# Substitutions in a helical minibinder against a ferritin-like diiron protein

The starting design is a helical minibinder of 81 residues, and its target is a ferritin-like diiron domain-containing protein. At the outset the binder has no well-defined position on the target, so none of its contacts can be assigned with confidence. All structures and effects on binding described here are computed by a predictive model, not measured.

Target sequence: MNRRKIPKGTKTYENLKAGFQGESMANRRYLYYARLARERGLDEIAEVFEKTANAETGHAFGILMHLGVDPVAEIEINDVEDALRAAIYGETYEWTQMYPGFAKVAREEGFHEVAQWFEALAKIERFHAGRFNEALEKYLKAKGVKTEVEDEVLVK

Starting binder sequence: SSPAQEAEDQAELDALHKILLNLISALGGGNDPEAKQMKKDAQKRYKELKADPKVTISQVFDFLEGLFNKINDLKFKIIYQ

Co-folded model of the target and the binder:
Amino acid sequence: MNRRKIPKGTKTYENLKAGFQGESMANRRYLYYARLARERGLDEIAEVFEKTANAETGHAFGILMHLGVDPVAEIEINDVEDALRAAIYGETYEWTQMYPGFAKVAREEGFHEVAQWFEALAKIERFHAGRFNEALEKYLKAKGVKTEVEDEVLVK
Amino acid sequence: SSPAQEAEDQAELDALHKILLNLISALGGGNDPEAKQMKKDAQKRYKELKADPKVTISQVFDFLEGLFNKINDLKFKIIYQ
């Protein structure tokens, strides 16, 4: 593999991260607007949003391919193990810090329904983190290599 | 599986059931007929899952996440109808 790494700290690295955020945000916004159009019986407009959202997914994946680093955990993605670790990192941050913090602020500002929403999301992300962690454990057990080799080397 | 793992699994299942009960209870706050029907269906499914001796944590979580999304879809329809 001769893919040139994009160094952390370069403007291109930051632009790839920002581009991924923009493409991903646009994808979800356009799918949401497609639902609004469908609810109003405006199917041709909904299809414009859906087709454009599908293109945004391709753009976002292309950006990740060039970046080669998970934009949240900022670790290189060379194998499924790396992707699982990045997903666990992101979900763990969301359920332990981000959404509980957002809920606290929403309550302080008097937006109690939104606070409850953030609290529910935090609980959901905890289970996502657990599922990814179980998947990682199964993946590493199926590989059966580095942990058991280290234990045998440490046999005293 | 170990006794310690079985206790953790049961605690996780209990936590999921609590979240489910809160979600189901929130559906009853208005007069929307679809919300009331969704609550009845969810209560029925909850009882089925709770009574099933072969139920897995994954099955209960999938029901929870699906219900969460259905509630969001219902709120979307109410907002934009």

Each trial makes one or two substitutions in the binder and is compared with the best design so far, from which it is built.

## Hydrophobic positions on helices 1 and 3

Trial 1 changes Phe76 to Leu in helix 3 and is computed to be unfavorable. Leucine keeps the position hydrophobic but gives up the flat aromatic ring. The binder is not reliably placed with either residue, so the loss cannot be traced to a contact, and Phe76 stays.

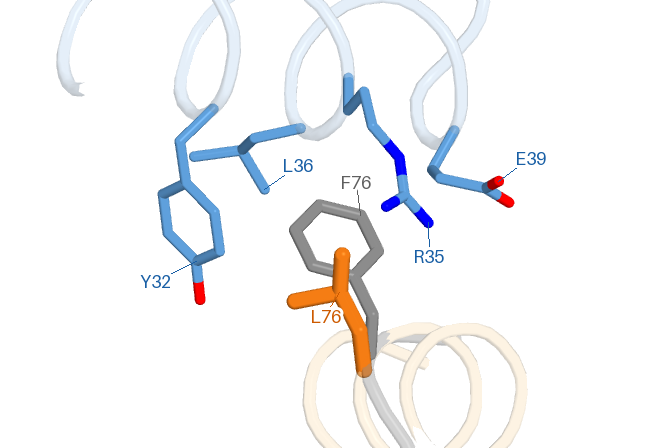
Phe76 to Leu, with the old side chain in gray, the new one in orange, and target Tyr32, Arg35, Leu36 and Glu39 in blue. In every panel, a dashed line is a polar contact in that particular model; only those that persist from model to model count as bonds in the text.

In trial 2, Ile19 to Trp in helix 1 increases predicted affinity. The binder now takes a defined position, with Trp19 lying against target Lys123 and Ile124. The broad indole ring plausibly helps by covering both the isoleucine and the hydrocarbon stem of the lysine. This variant becomes the best design so far.

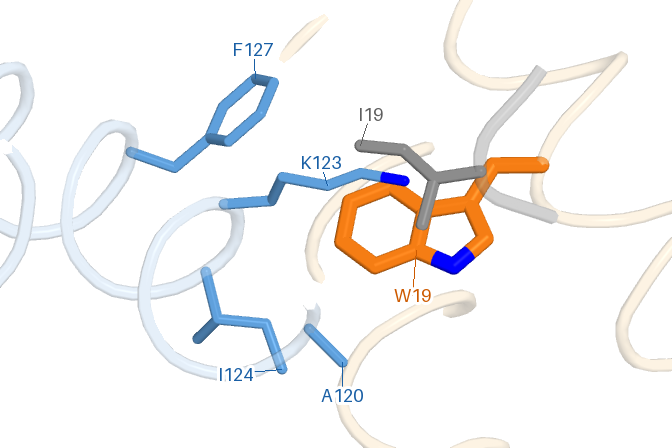
Ile19 to Trp, with target Ala120, Lys123, Ile124 and Phe127.

Trial 3 combines Leu16 to Ala in helix 1 with Tyr80 to Asn in helix 3, and predicted affinity is essentially unchanged. Ala16 loses the leucine's contact with target Phe127. Asn80 gives up target Tyr32 but keeps the contact with Leu36 and the backbone hydrogen bond to Arg40. Binder Trp19 also leaves target Lys123. These losses may be offset along helix 1, where Leu13 now meets target Phe127 and Asp9 forms a salt bridge with target Arg126. Neither substitution is kept.

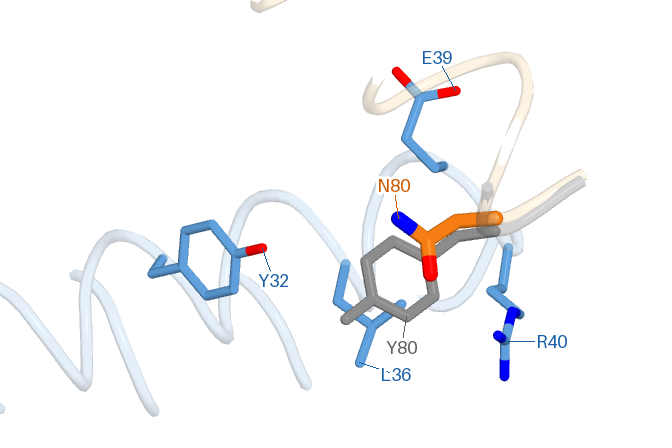
Tyr80 to Asn, with target Tyr32, Leu36, Glu39 and Arg40.

Phe61 to Ile, in trial 4, is computed to be neutral. From helix 3, the phenylalanine touches target Ile124, Phe127, His128 and Arg131, whereas isoleucine reaches only Phe127. Other contacts rearrange: binder Leu13, Trp19 and Glu65 gain target Phe127, Trp117 and His128, respectively, while binder Leu16, Trp19 and Phe68 each lose a partner. The interface seems able to adjust around the smaller side chain, but with no net gain Phe61 is retained.

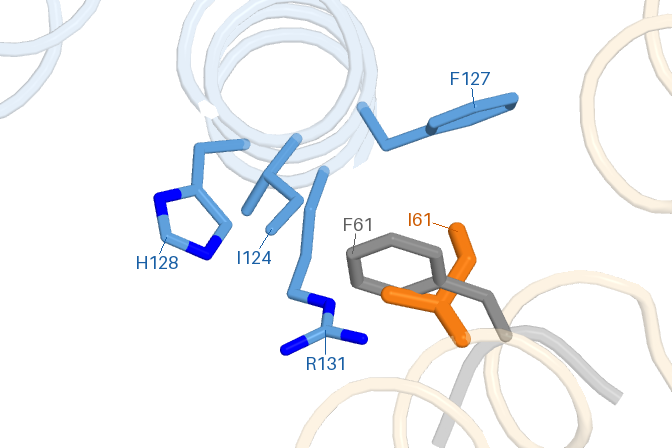
Phe61 to Ile, with target Ile124, Phe127, His128 and Arg131.

Trial 5 changes Phe76 to Asp, leaving the design about as likely to bind, by the model. The phenylalanine rests on target Tyr32, Arg35, Leu36 and Glu39. The short, charged aspartate touches only Tyr32, but forms a hydrogen bond with it. That bond, together with shifted contacts on helix 1, may compensate for the lost nonpolar surface. The substitution is not carried forward.

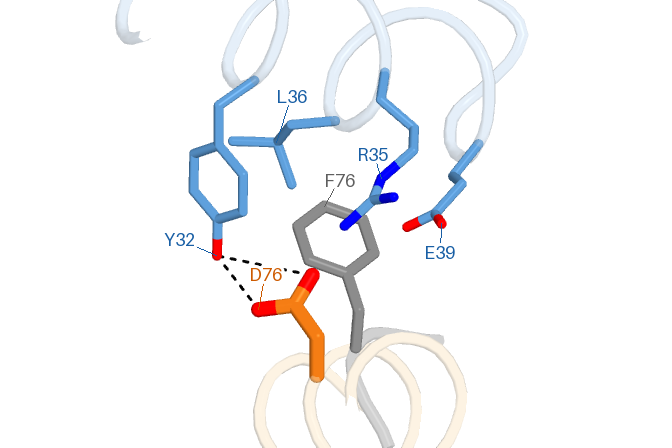
Phe76 to Asp, with target Tyr32, Arg35, Leu36 and Glu39.

## Helix 3 and the preceding loop

Trial 6 pairs Val55 to Ala in the loop with Ile79 to Lys near the end of helix 3, giving a large predicted gain. Neither position makes a stable contact with the target before or after, so the effect appears indirect. On helix 1, Asp9 gains a salt bridge with target Arg126 and a contact with Phe127, and binder Glu12 switches its salt bridge from target Arg126 to Lys123. Binder Leu16 and Trp19 lose target Phe127 and Lys123, respectively.

Replacing two branched hydrophobic residues could alter how the binder folds or settles on the target, but the contributions of the two cannot be separated. Both join Trp19 in the best design so far.

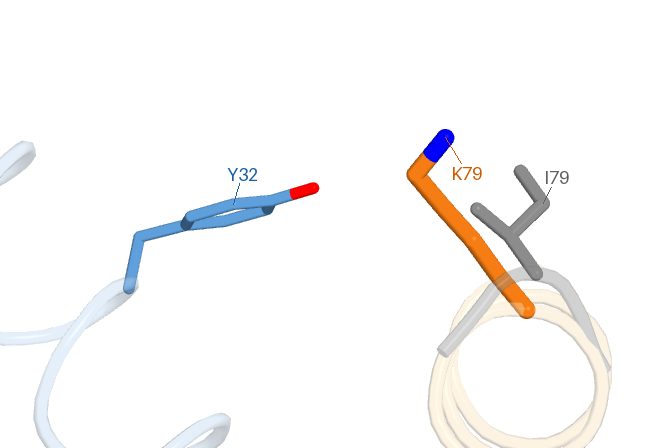
Ile79 to Lys, with target Tyr32.

Trial 7 introduces Ile57 to Phe and Phe76 to Trp, toward opposite ends of helix 3, and predicted affinity decreases sharply. Although larger, Phe57 fails to keep the isoleucine's contact with target Phe127. Trp76 touches the same target residues as the phenylalanine and adds a hydrogen bond to Glu39. On helix 1, however, Asp9 loses target Arg126 and Phe127, and Trp19 shifts from target Trp117 toward Gln116 and Glu119. The added bulk may change how the whole binder sits, though this trial cannot say which substitution is responsible. Both are discarded.

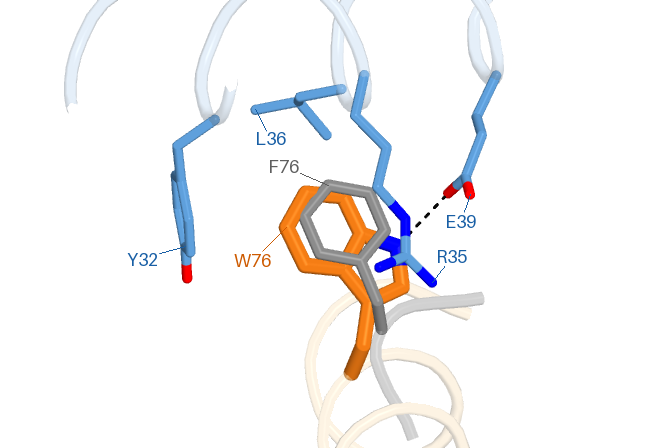
Phe76 to Trp, with target Tyr32, Arg35, Leu36 and Glu39.

In trial 8, Phe68 to Ile and Lys77 to His, both in helix 3, are together expected to reduce affinity. Phe68 covers a hydrophobic patch formed by target Trp117, Leu121 and Ile124, and isoleucine no longer reaches Leu121. His77 stays against target Glu39 and gains a hydrogen bond to it, while binder Tyr80 loses its hydrogen bond to target Tyr32. Poorer coverage of the patch is a plausible cause, but an effect of His77 is not excluded. The pair is dropped.

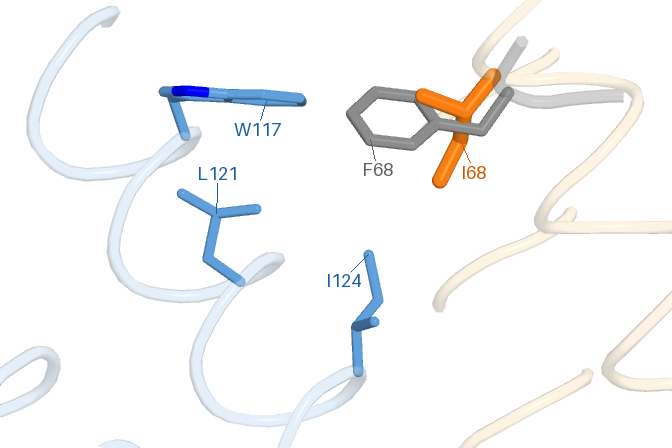
Phe68 to Ile, with target Trp117, Leu121 and Ile124.

Trial 9 combines Gln5 to Tyr, near the start of helix 1, with Phe68 to Ile, and the result is a large predicted loss. Gln5 only grazes target Arg126, and the tyrosine finds no lasting partner. Ile68 now retains only target Ile124. The salt bridge from binder Glu12 to target Lys123 disappears, as does the hydrogen bond from binder Tyr80 to target Tyr32. Neither substitution is kept. Both Ile68 variants cover less of the patch and fare worse, which suggests that the aromatic ring matters, although Ile68 is not tested alone.

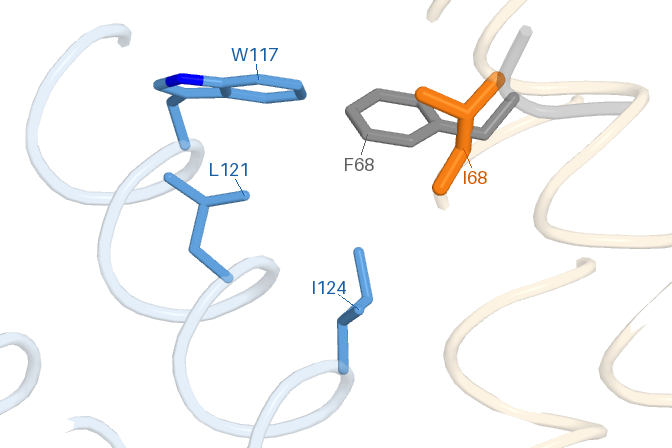
Phe68 to Ile, shown beside target Trp117, Leu121 and Ile124.

Gln5 to Glu with Tyr80 to His, in trial 10, is computed to be unfavorable. Despite its complementary charge, Glu5 forms no stable contact with target Arg126. His80 preserves the contact with target Leu36 and the backbone hydrogen bond to Arg40, but neither touches Tyr32 nor bonds to it. Binder Lys77 also leaves target Glu39. A looser end of helix 3 might explain the result, yet the Asn80 variant of trial 3 loses target Tyr32 at no net cost, so any such effect would depend on the rest of the design. Gln5 and Tyr80 remain.

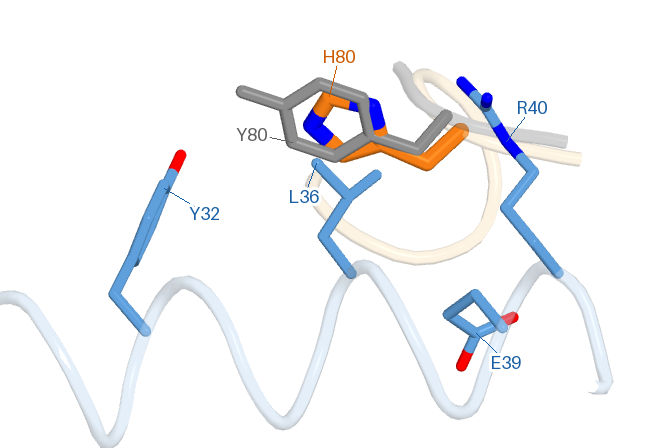
Tyr80 to His, with target Tyr32, Leu36, Glu39 and Arg40.

## Helix 1 and the C-terminal end of helix 3

Trial 11 makes Trp19 to Ile together with Tyr80 to His, and the design is far less likely to bind, by the model. In the best design so far, Trp19 lies on target Trp117 and Ala120, while Tyr80 engages target Tyr32, Leu36 and Arg40. With both replaced, the binder can no longer be placed reliably, so there are no new contacts to interpret. The variant is rejected.

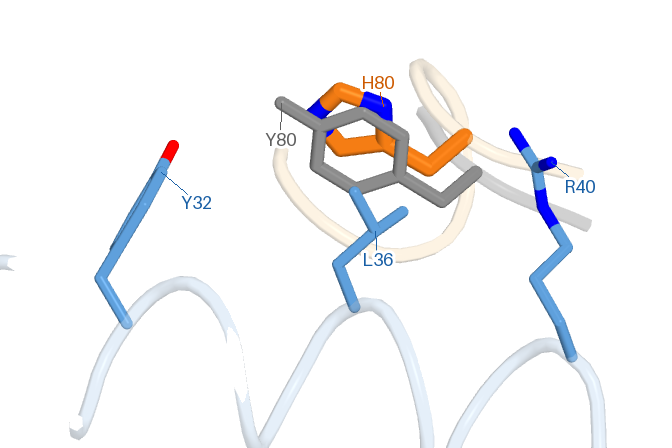
Tyr80 to His, with target Tyr32, Leu36 and Arg40.

Trial 12 makes Trp19 to Ile alone, and predicted affinity decreases greatly. The binder again lacks a defined position, which shows that this reversion is enough to unsettle it without His80. In this sequence, the indole's contact with target Trp117 and Ala120 appears to anchor helix 1, and Trp19 is retained.

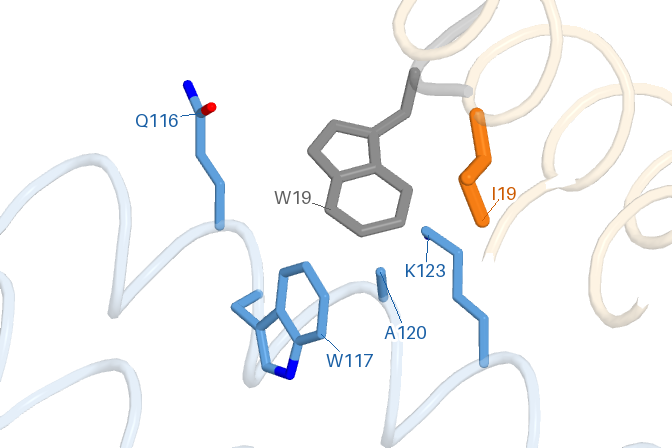
Trp19 to Ile, with the variant laid onto the earlier design's pose beside target Gln116, Trp117, Ala120 and Lys123.

In trial 13, Asp9 to Trp and Leu13 to Tyr, one turn apart on helix 1, are computed to be strongly unfavorable. Trp9 lies against target Arg126 and Phe127 but cannot form the aspartate's salt bridge with the arginine. Tyr13 touches target Phe127, as leucine does. On helix 3, Ile57 loses that same phenylalanine and Ser58 loses its backbone hydrogen bond to target Arg131. The two large rings may crowd a region that both binder helices need to approach. Neither is adopted.

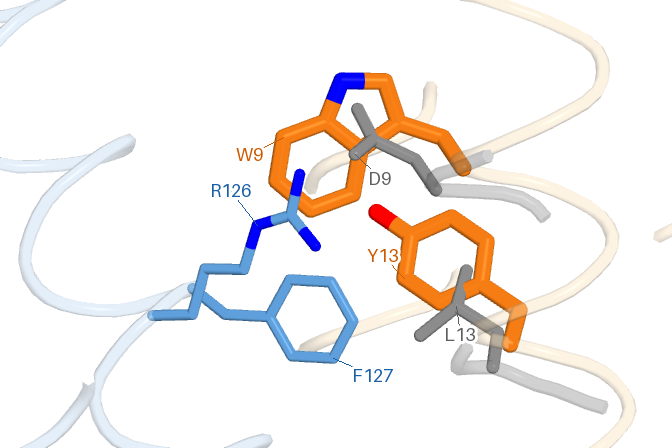
Asp9 to Trp and Leu13 to Tyr, with target Arg126 and Phe127.

Trial 14 applies Phe76 to Trp by itself and gives a large predicted loss. Locally nothing is missing: the tryptophan keeps target Tyr32, Arg35, Leu36 and Glu39 and adds a hydrogen bond to Tyr32. However, binder Lys77 loses target Glu39, and binder Trp19 moves off target Trp117 and Ala120 onto the more polar Gln116 and Glu119. A similar shift occurs in trial 7, suggesting that the larger ring is accommodated at the expense of packing elsewhere. Phe76 stays.

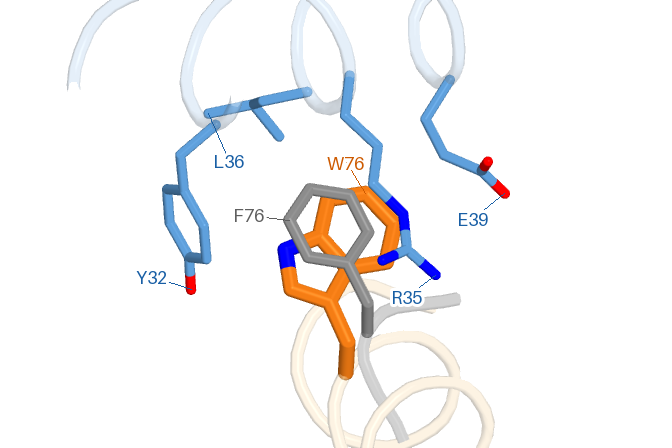
Phe76 to Trp, shown beside target Tyr32, Arg35, Leu36 and Glu39.

Leu13 to Tyr alone, in trial 15, is expected to reduce affinity substantially. Either side chain contacts target Phe127. With tyrosine, though, binder Asp9 loses both its salt bridge to target Arg126 and its contact with Phe127, and binder Glu12 trades target Lys123 for Arg126. The longer, more rigid side chain probably disturbs the neighboring charge pairs. Tyr13 is thus sufficient for a large predicted loss without Trp9, and it is discarded.

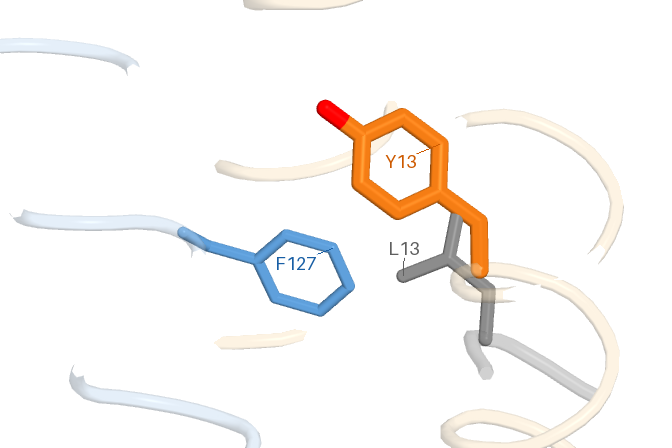
Leu13 to Tyr, with target Phe127.

Trial 16 combines His17 to Phe with Trp19 to Ile in helix 1, and predicted affinity increases. Position 17 has no persistent target contact as either residue. Ile19, in place of the indole on target Trp117 and Ala120, sits among target Gln116, Glu119, Ala120 and Lys123. More of helix 1 engages, with Glu12, Ala15 and Leu23 gaining contacts to target Arg126, Lys123 and Trp117, respectively. On helix 3, Lys77 leaves target Glu39 and Tyr80 loses its hydrogen bond to target Tyr32.

This variant differs from that of trial 12 only by Phe17, which therefore turns a large predicted loss into a gain when Ile19 is present. One possibility is that Phe17 improves packing within the binder and presents helix 1 in a way that suits the smaller residue at position 19. Both substitutions enter the best design so far.

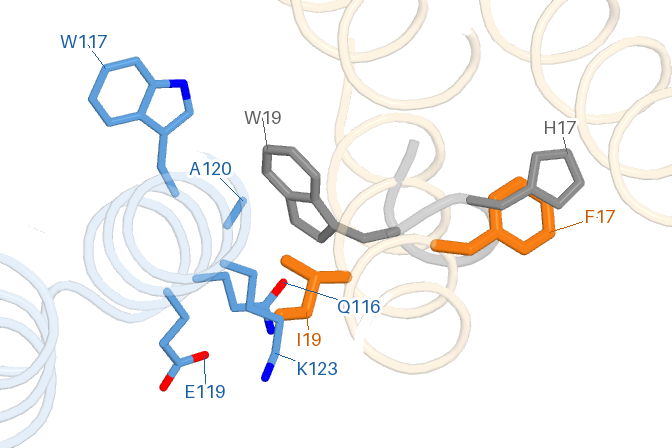
Trp19 to Ile and His17 to Phe, with target Gln116, Trp117, Glu119, Ala120 and Lys123.

## The N-terminal half of helix 3 and the interface rim

Trial 17 changes Val60 to Thr in helix 3, with no appreciable change in predicted affinity. Threonine has nearly the shape of valine, with a hydroxyl in place of one methyl group. Neither residue holds a contact with the target, and the rest of the interface is undisturbed. Val60 is kept.

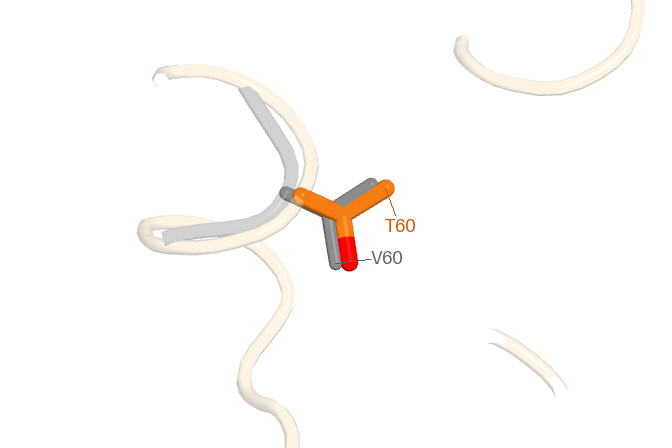
Val60 to Thr, with no target residue near enough to be drawn.

In trial 18, Phe61 to Leu and Glu65 to Asp, on successive turns of helix 3, produce a predicted loss. Leu61 keeps target Phe127 and Arg131 but loses Ile124 and His128. Asp65 preserves the hydrogen bond to target His128 with a shorter side chain. Reduced packing or a less comfortable reach to the histidine could be responsible. Because Ile61 is tolerated in the earlier sequence of trial 4, loss of the ring cannot be assumed to be the cause. Neither substitution is retained.

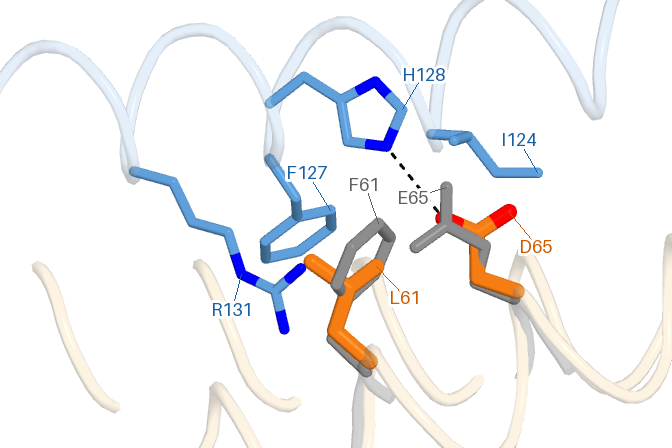
Phe61 to Leu and Glu65 to Asp, with target Ile124, Phe127, His128 and Arg131.

Trial 19 introduces Gln5 to Glu and Ser25 to Asp in helix 1 and is computed to be neutral. Glu5 loses the glutamine's marginal contact with target Arg126, and position 25 has no stable target partner in either form. The added negative charges form no salt bridges with the target, which may be why they make little difference. They are not carried forward.

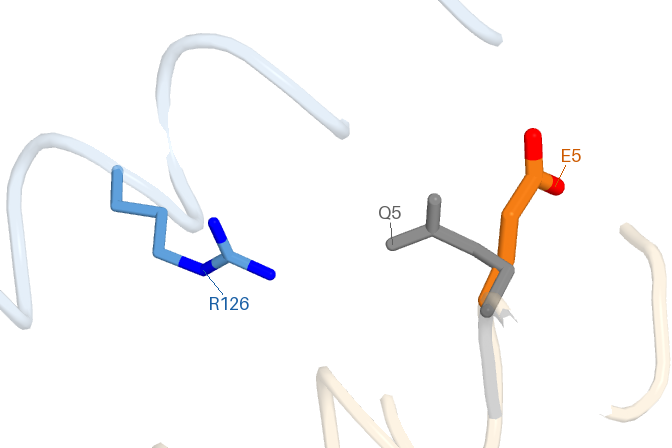
Gln5 to Glu, with target Arg126.

## The complete interface

The best design overall is that of trial 16. It differs from the start by His17 to Phe, Val55 to Ala and Ile79 to Lys, with position 19 back at isoleucine. It shows a large predicted gain over the starting design and has a confidently modelled interface, although none of the three changed residues makes a stable contact with the target.

Final binder sequence: SSPAQEAEDQAELDALFKILLNLISALGGGNDPEAKQMKKDAQKRYKELKADPKATISQVFDFLEGLFNKINDLKFKIKYQ

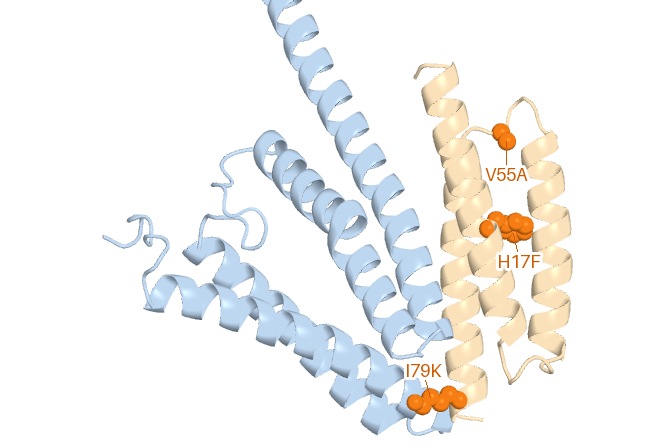
The whole final complex, with the target in pale blue, the binder in pale orange and the side chains that differ from the start as orange spheres.

The predictions favor a binder that lays two helices over the target's hydrophobic strip of Trp117, Ala120, Leu121, Ile124 and Phe127, with complementary charges along its edges. On helix 1, this means acidic Glu8 and Asp9 facing target Arg126, and Glu12 facing target Lys123. Aliphatic side chains at binder Leu13, Ala15, Leu16, Ile19 and Leu23 supply most of that helix's packing.

On helix 3, the favored design places Ile57 and aromatic Phe61 against target Phe127, Phe68 over the patch around target Leu121, and Phe76 and Tyr80 against target Leu36. Polar groups flank these contacts: binder Ser58 and Asp62 pair with target Arg131, while binder Glu65, Asn72, Asp73 and Lys75 pair with target His128, Trp117, Arg35 and Glu113, respectively. Many of these roles are inferred from the modelled structure alone. The case for an aromatic ring is most consistent at binder position 68, since positions 61, 76 and 80 each tolerate a smaller residue in one earlier variant.

The predictions argue against enlarging binder Leu13 to Tyr or Phe76 to Trp, both of which keep their local contacts while disrupting others. Extra acidic residues with no target partner bring no predicted benefit. Positions outside the contact surface deserve as much attention as those within it: the model favors Ala55 and Lys79 as a pair, and it prefers isoleucine to tryptophan at position 19 only when the isoleucine comes with Phe17.